# Nanobody variants against a DUF427 domain-containing protein

The target is a DUF427 domain-containing protein.

Target sequence: MKAVWKGATLAESEKTAVVENNHYFPPDSINKEYFRGSDKHTICPWKGKASYYHIIVGDQLNADAAWYYPAPKKAAAHIKNYLAFWHGVEVRE

Starting nanobody sequence: QLQLVESGGGLVQAGGSMRLSCAASRNIKDLRMGWHRQAPGKQRELVAKIDNIIEEYADSVKGRFTISRDNTKNTVYLQMNSLKVEDTAVYYCAARELGTDDLYWGQGTQVTVSS

Predicted complex (target, then binder):
């Protein structure tokens, strides 16, 4: 699986977890140079509090385009710190 | 509660190196840790931050400073190389708990870079 935006490979792994039709990428599978911390958070009732990253490729910003669960509830412990993507990030084989 | 204690500051000549340490009173594995600095007459600014996944740096320190963490020692480090007079400031360790919005600060350590 690859996560791609503006020609950049953001993450690549054969070991993604699929939860609610989203691919969650292991944290060691990302290209850190494209990621920046965000102050955005959301709450999932069963996964817990999601934190977000911005994606930056060159001078282009995709705000809050990646999310993860740094302290998930027990039912989501298997995706702790795994990253999922939205906002036009292409996820493909 | 979380206590943060900075150490390693002092006087250094321009072009020199210095390493700051921040000891936390409990486990830091699920915390976002960071270094901020405040020069006289200026607002406190972010220098570097680190979580379990990424590291980030202010543009003014990229390539010169490296943030790192040792979860077994509950300690975060700031390696500062190629120091400049404008790096003179009080350096503060900060921690944010990722499960809450709780934010903790150390008392700071002075770094003085002389020409």
């Amino acid at each position: 699986m690859k996560a791609v935006w503006k020609g950049a490979t953001l993450a690549e792994s054969e070991k993604t977890a699929v939860v609610e039709n989203n691919h969650y990428f292991p944290p060691d599978s990302i290209n850190k140079e494209y990621f920046r911390g965000s102050d955005k958070h959301t709450i999932c009732p069963w996964k817990g509090k999601a934190s977000y990253y911005h994606i930056i490729v060159g001078d282009q910003l995709n705000a809050d385009a990646a999310w993860y669960y740094p302290a998930p509830k027990k039912a989501a412990a298997h995706i702790k710190n795994y990253l999922a993507f939205w906002h036009g990030v292409e996820v493909r084989e | 509660q979380l206590q943060l204690v900075e150490s390693g500051g002092g006087l250094v000549q321009a072009g020199g190196s210095m390493r700051l340490s921040c000891a936390a009173s409990r486990n830091i594995k699920d915390l976002r840790m960071g270094w901020h600095r405040q020069a006289p007459g200026k607002q406190r600014e972010l220098v570097a931050k680190i979580d379990n996944i990424i590291e980030e740096y202010a543009d003014s320190v990229k390539g010169r400073f490296t943030i790192s963490r040792d979860n077994t020692k509950n300690t975060v480090y700031l390696q500062m190389n190629s120091l400049k007079v404008e790096d003179t400031a009080v350096y503060y360790c900060a921690a944010r708990e990722l499960g809450t919005d709780d934010l903790y600060w150390g008392q700071g350590t002075q770094v003085t870079v002389s020409s």

Every structure and outcome here reflects a computed picture of the interface, and none comes from an experiment.

## 1. Binder positions 32 and 56

The first candidate, R to K at position 32 in CDR1 with E to F at position 56 in CDR2, is predicted to be strongly deleterious. In the parent sequence, binder R32 forms a salt bridge with target D39, while binder E56 lies against target R36 and hydrogen-bonds to the backbone of target G37. Phenylalanine's side chain cannot make that bond, but the candidate has no reliable placement, and neither mutation can be singled out.

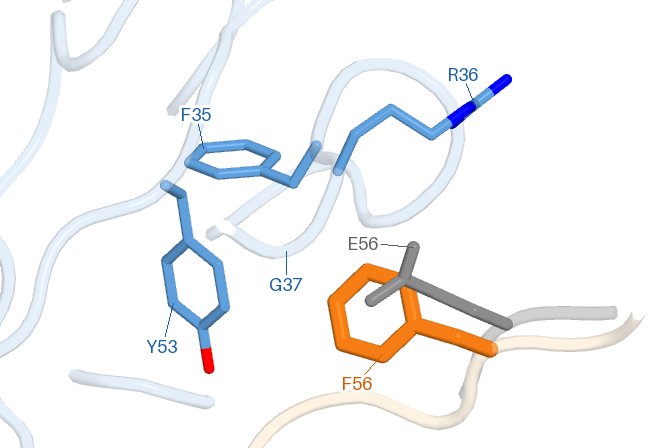
E to F at position 56 is shown near target F35, R36, G37 and Y53, with the old side chain gray, the new one orange and target residues blue. Only one of the repeated predictions is pictured each time, with dashes for its possible hydrogen bonds; only those that persist from model to model count as bonds in the text.

## 2. Binder positions 56 and 101

Combining E to R at position 56 with D to L at position 101 in CDR3 is predicted to be strongly deleterious. No dependable complex emerges. Arginine would bring a like charge toward target R36, and leucine cannot keep the salt bridge between binder D101 and target K49.

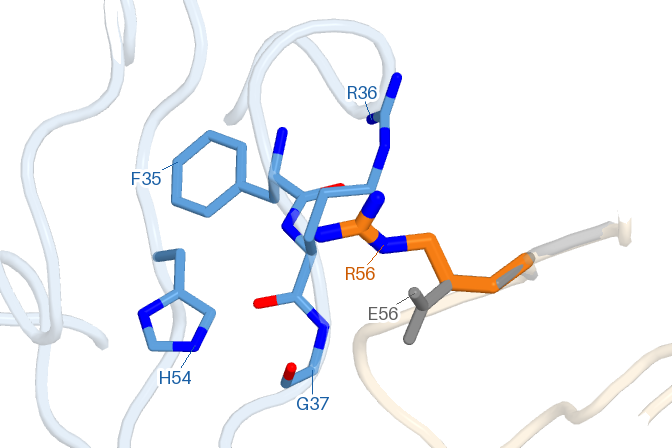
E to R at position 56 is overlaid on the earlier pose, beside target F35, R36, G37 and H54.

## 3. Binder positions 52 and 53

For N to Q at position 52 with I to Q at position 53, both in CDR2, the predicted effect is strongly deleterious. Binder N52 only grazes target N81, whereas binder I53 nestles among target P27, I30, Y53, Y68, N81 and L83. A polar amide probably suits this largely hydrophobic patch poorly, although the candidate's orientation is too uncertain to show this.

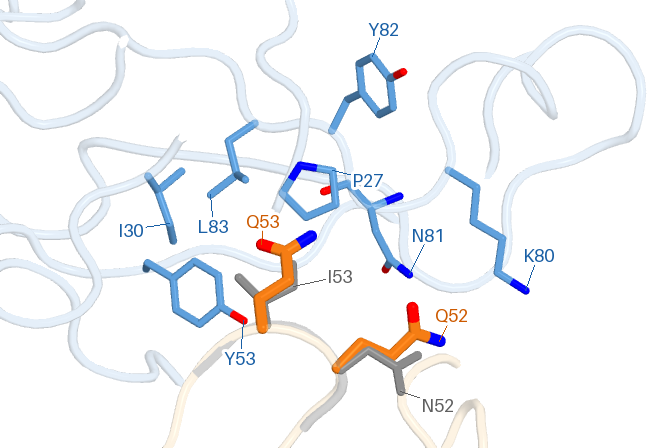
N to Q at position 52 and I to Q at position 53 are superimposed on the earlier pose, near target P27, I30, Y53, N81 and L83.

## 4. Binder positions 55 and 99

E to D at position 55 in CDR2, together with G to V at position 99 in CDR3, is predicted to be beneficial. The shorter acid gives up a salt bridge with target K32 and now only brushes it. Binder V99 makes a backbone hydrogen bond to target K49, where glycine scarcely met target K49 and A71. Valine may steady the loop by restricting its backbone, though its contribution is not isolated. Both mutations enter the parent sequence.

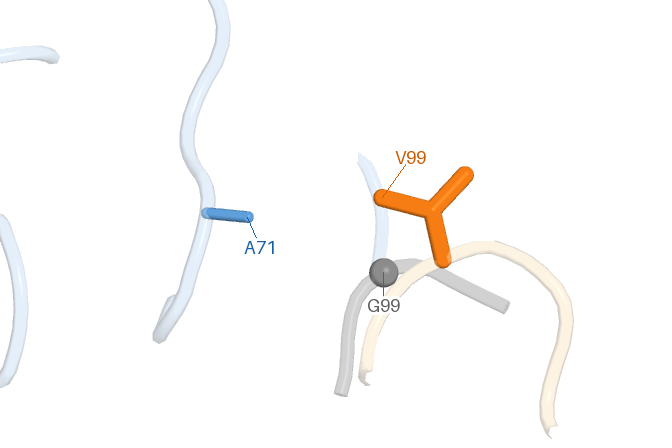
G to V at position 99 appears beside target A71.

## 5. Binder positions 30 and 100

This candidate carries D to G at position 30 in CDR1 and T to S at position 100 in CDR3, and is predicted to be deleterious. Glycine loses the salt bridge to target K80, while serine adds only a glancing contact with target K49 where threonine had no stable partner. Binder R32 regains its salt bridge with target D39, apparently without compensating.

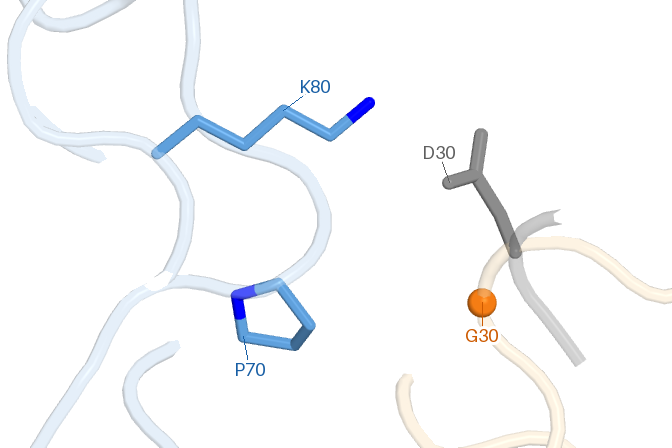
D to G at position 30 is shown with target P70 and K80.

## 6. Binder position 53

On its own, I to Y at position 53 is predicted to be strongly deleterious. Isoleucine fits against target P27, Y53, Y68, N81 and L83, and with tyrosine the binder cannot be placed reliably. The site probably lacks room for a rigid ring with a polar tip.

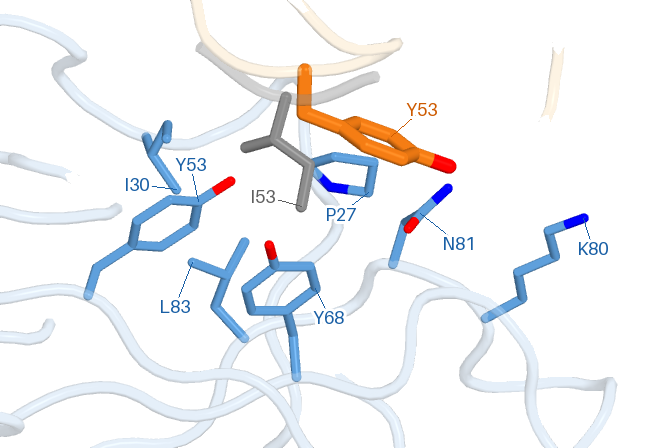
I to Y at position 53 is overlaid on the earlier pose, among target P27, I30, Y53, Y68 and L83.

## 7. Binder position 99

The mutation V to I at position 99 is predicted to be deleterious. The backbone hydrogen bond to target K49 persists, and binder R32 recovers its salt bridge with target D39, so the contacts do not explain the decline.

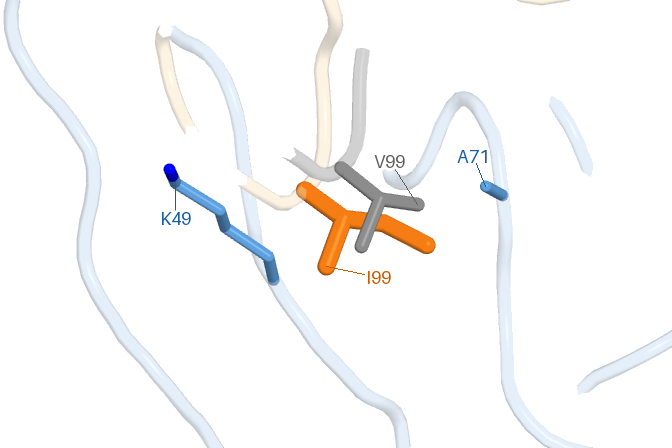
V to I at position 99 appears with target K49 and A71.

## 8. Binder positions 30 and 56

Introducing D to W at position 30 and E to W at position 56 is predicted to be strongly deleterious. The complex becomes ill-defined. Both acids sit by basic residues, target K80 and R36 respectively, so lost charge complementarity and added bulk are each plausible causes.

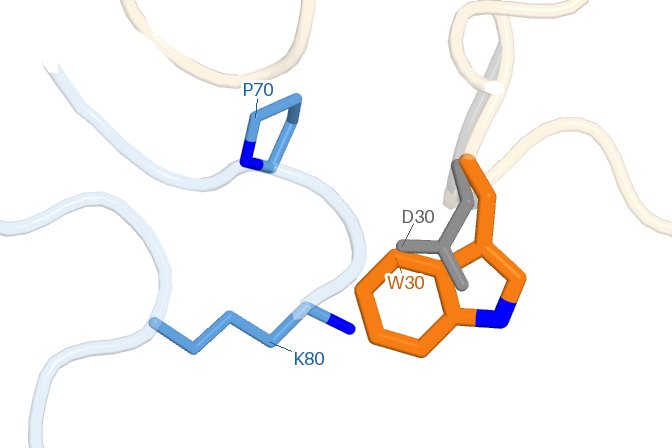
D to W at position 30 is superimposed on the earlier pose, near target P70 and K80.

## 9. Binder positions 32 and 54

With R to D at position 32 and I to R at position 54 in CDR2, the prediction is strongly deleterious. In the parent sequence, binder R32 only skims target Y68, but binder I54 rests against target K32, F35, R36 and Y53. An arginine there would face two positive side chains, which may explain why no clear arrangement is found.

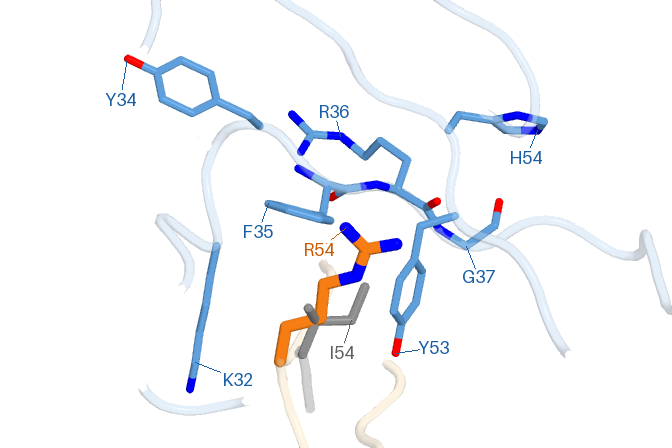
I to R at position 54 is overlaid on the earlier pose, beside target K32, F35, R36 and Y53.

## 10. Binder positions 32 and 56

R to S at position 32 with E to W at position 56 is predicted to be strongly deleterious. The binder's placement is unresolved, as in every candidate that replaces its E56. This pattern suggests that the glutamate's contacts with target R36 and G37 matter, although it is never mutated alone.

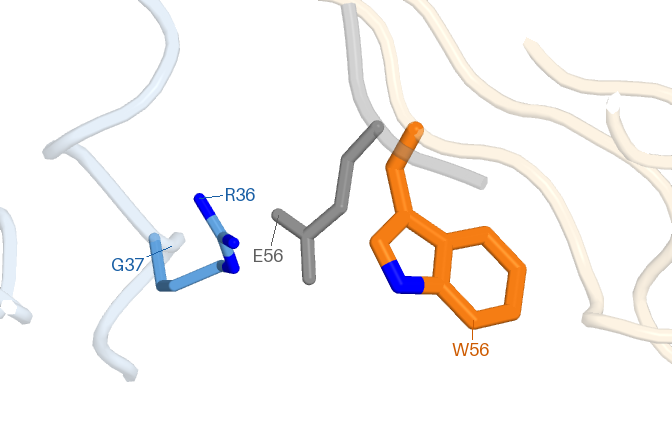
E to W at position 56 is shown with target R36 and G37.

## 11. Binder positions 32 and 98

Pairing R to E at position 32 with L to F at position 98 in CDR3 is predicted to be beneficial. Binder E32 has no persistent contact, losing arginine's marginal one with target Y68, and binder F98 lies against target P70 as leucine did. Aromatic rings often stack well on proline, and a more negative binder may suit this lysine-rich surface. Either could account for the gain, and both are carried forward.

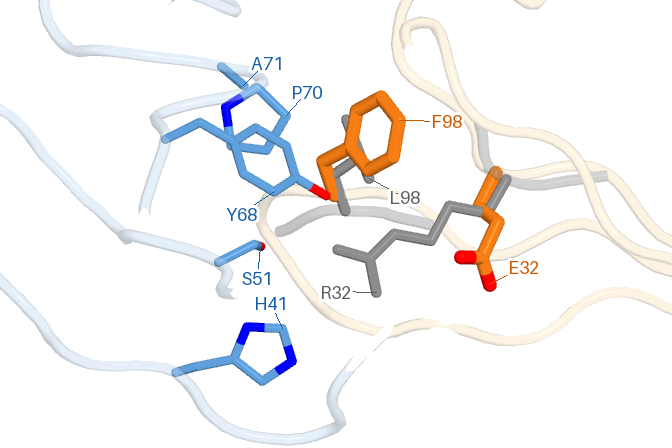
L to F at position 98 and R to E at position 32 appear with target H41, S51, Y68, P70 and A71.

## 12. Binder positions 51 and 101

The candidate with D to Y at position 51 in CDR2 and D to S at position 101 is predicted to be strongly deleterious. In the parent sequence, binder D51 hydrogen-bonds to target Y53 and Y68, and binder D101 pairs with target K49. The new complex is too uncertain to interpret, but a ring at position 51 could crowd the two target tyrosines.

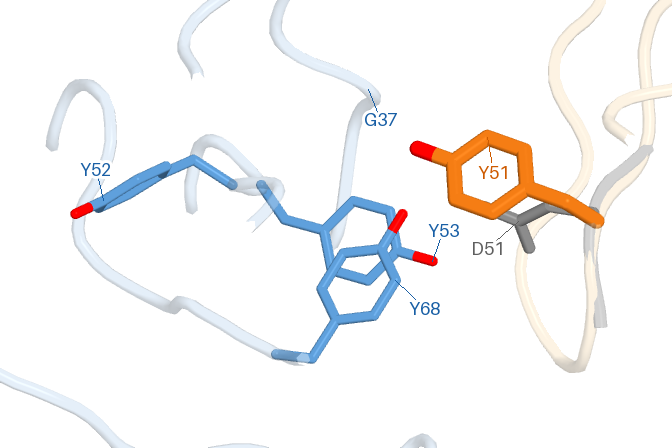
D to Y at position 51 is superimposed on the earlier pose, near target G37, Y52, Y53 and Y68.

## 13. Binder positions 54 and 96

Together, I to Y at position 54 and R to I at position 96 in CDR3 are predicted to be strongly deleterious. No convincing docking remains. Binder R96 hardly reaches target H41, so disturbed packing of binder I54 against target F35, R36 and Y53 is the likelier cause.

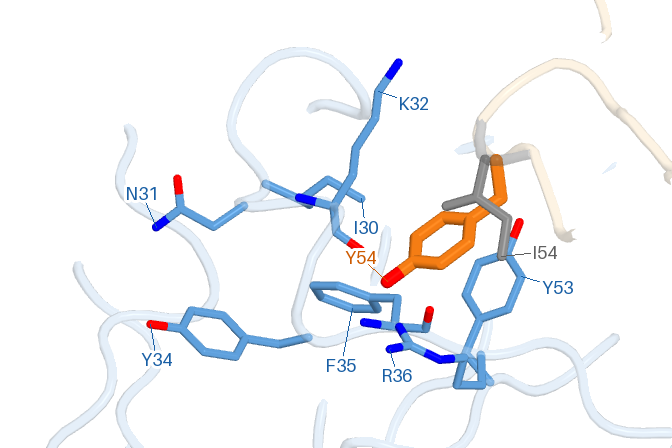
I to Y at position 54 is overlaid on the earlier pose, among target I30, K32, F35, R36 and Y53.

## 14. Binder positions 51 and 101

For D to I at position 51 with D to Q at position 101, the predicted effect is strongly deleterious. The binder lacks a well-defined orientation. Isoleucine's side chain cannot accept hydrogen bonds from target Y53 and Y68, and glutamine removes the charge that pairs with target K49.

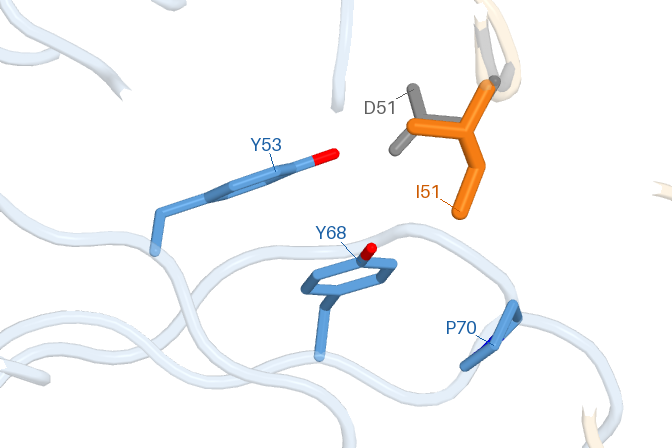
D to I at position 51 is superimposed on the earlier pose, beside target Y53, Y68 and P70.

## 15. Binder positions 54 and 96

I to W at position 54, combined with R to H at position 96, is predicted to be strongly deleterious. The modelled complex is unreliable. Binder R96 has only a faint contact with target H41 to lose, whereas tryptophan may be too large for isoleucine's place against target F35, R36 and Y53.

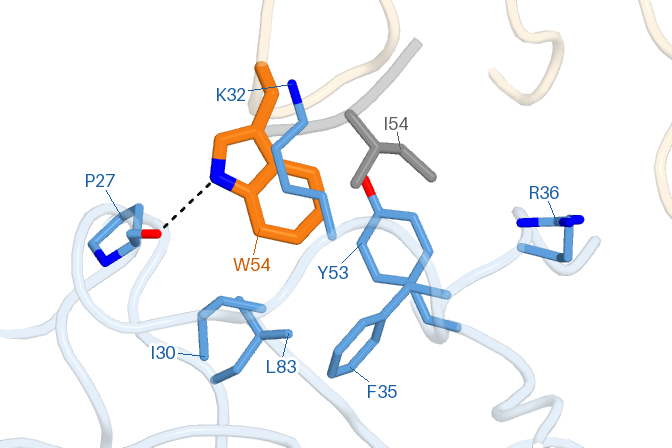
I to W at position 54 is shown among target P27, I30, F35, R36 and Y53.

## 16. Binder position 54

The single mutation I to V at position 54 is predicted to be deleterious. Valine, one carbon smaller, keeps the contact with target Y53 but loses those with target F35 and R36. Isoleucine's extra reach appears necessary to span this patch.

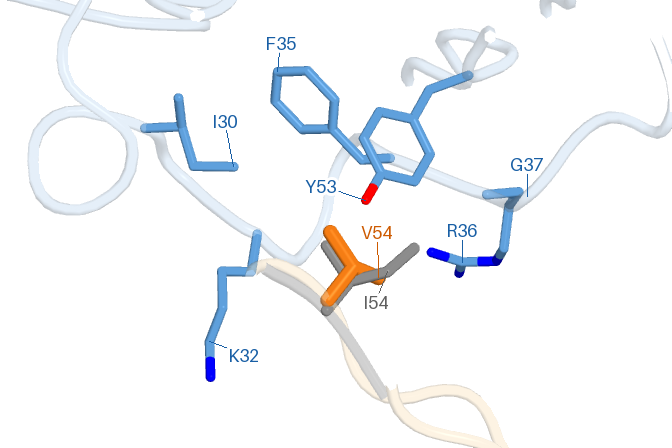
I to V at position 54 appears with target K32, F35, R36 and Y53.

## 17. Binder position 29

K to D at position 29 in CDR1 is predicted to be beneficial. Neither residue contacts the target consistently, although binder F98 gains a backbone hydrogen bond to target K49. The effect is presumably indirect, perhaps through longer-range attraction to the basic site. The mutation joins the parent sequence.

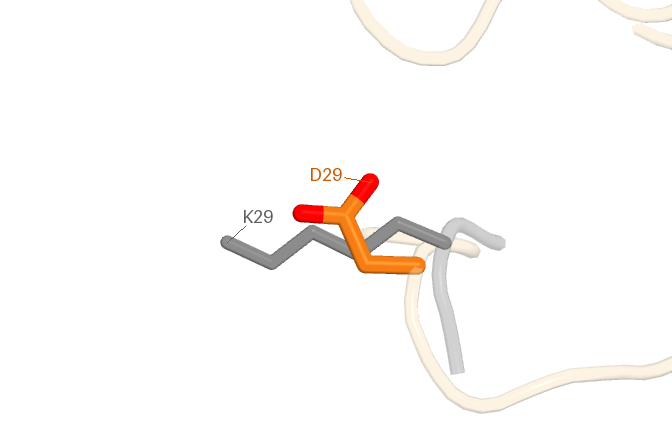
K to D at position 29 is shown with no target residue near enough to draw.

## 18. Binder position 101

Alone, D to Q at position 101 is predicted to be neutral. Glutamine trades the salt bridge with target K49 for packing and a hydrogen bond with target H41, and binder F98 loses its backbone bond to target K49. This tolerance points to position 51 as the main source of harm in candidate 14. The parent sequence is retained.

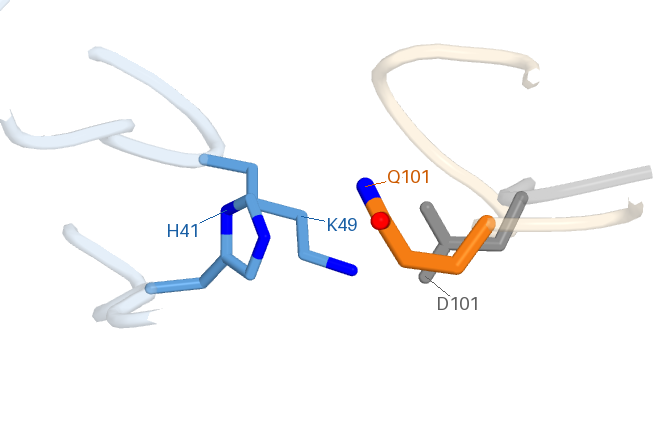
D to Q at position 101 appears with target H41 and K49.

## Final design and target preferences

Candidate 17 is the best overall, with a confidently modelled interface and a large predicted improvement over the start. It carries K to D at position 29, R to E at position 32, E to D at position 55, L to F at position 98 and G to V at position 99.

Final sequence: QLQLVESGGGLVQAGGSMRLSCAASRNIDDLEMGWHRQAPGKQRELVAKIDNIIDEYADSVKGRFTISRDNTKNTVYLQMNSLKVEDTAVYYCAAREFVTDDLYWGQGTQVTVSS

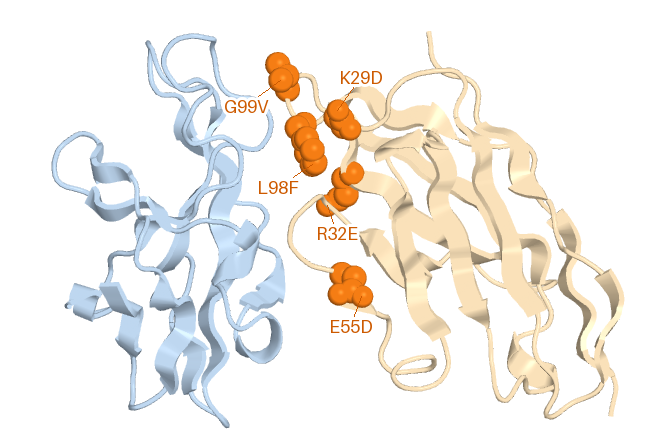
The whole final complex has the target in pale blue, the binder in pale orange and the side chains that differ from the start as orange spheres.

The predictions favor a CDR2 core of two isoleucines, with binder I53 against target P27, Y53, Y68, N81 and L83, and binder I54 against target F35, R36 and Y53. Acids surround this core: binder D51 bonds to target Y53 and Y68, binder E56 to the backbone of target G37, and binder D30 to target K80, though the evidence for these three comes from paired mutations. In CDR3, the favored binder has F98 on target P70 and the backbones of its F98 and V99 bonded to target K49, while position 101 accepts aspartate or glutamine. Away from direct contact, aspartate is preferred to lysine at binder position 29.

The predictions disfavor aromatic or polar replacements at binder positions 53 and 54, a shorter side chain at 54, isoleucine at 99, and loss of the acids at 30, 51 and 56.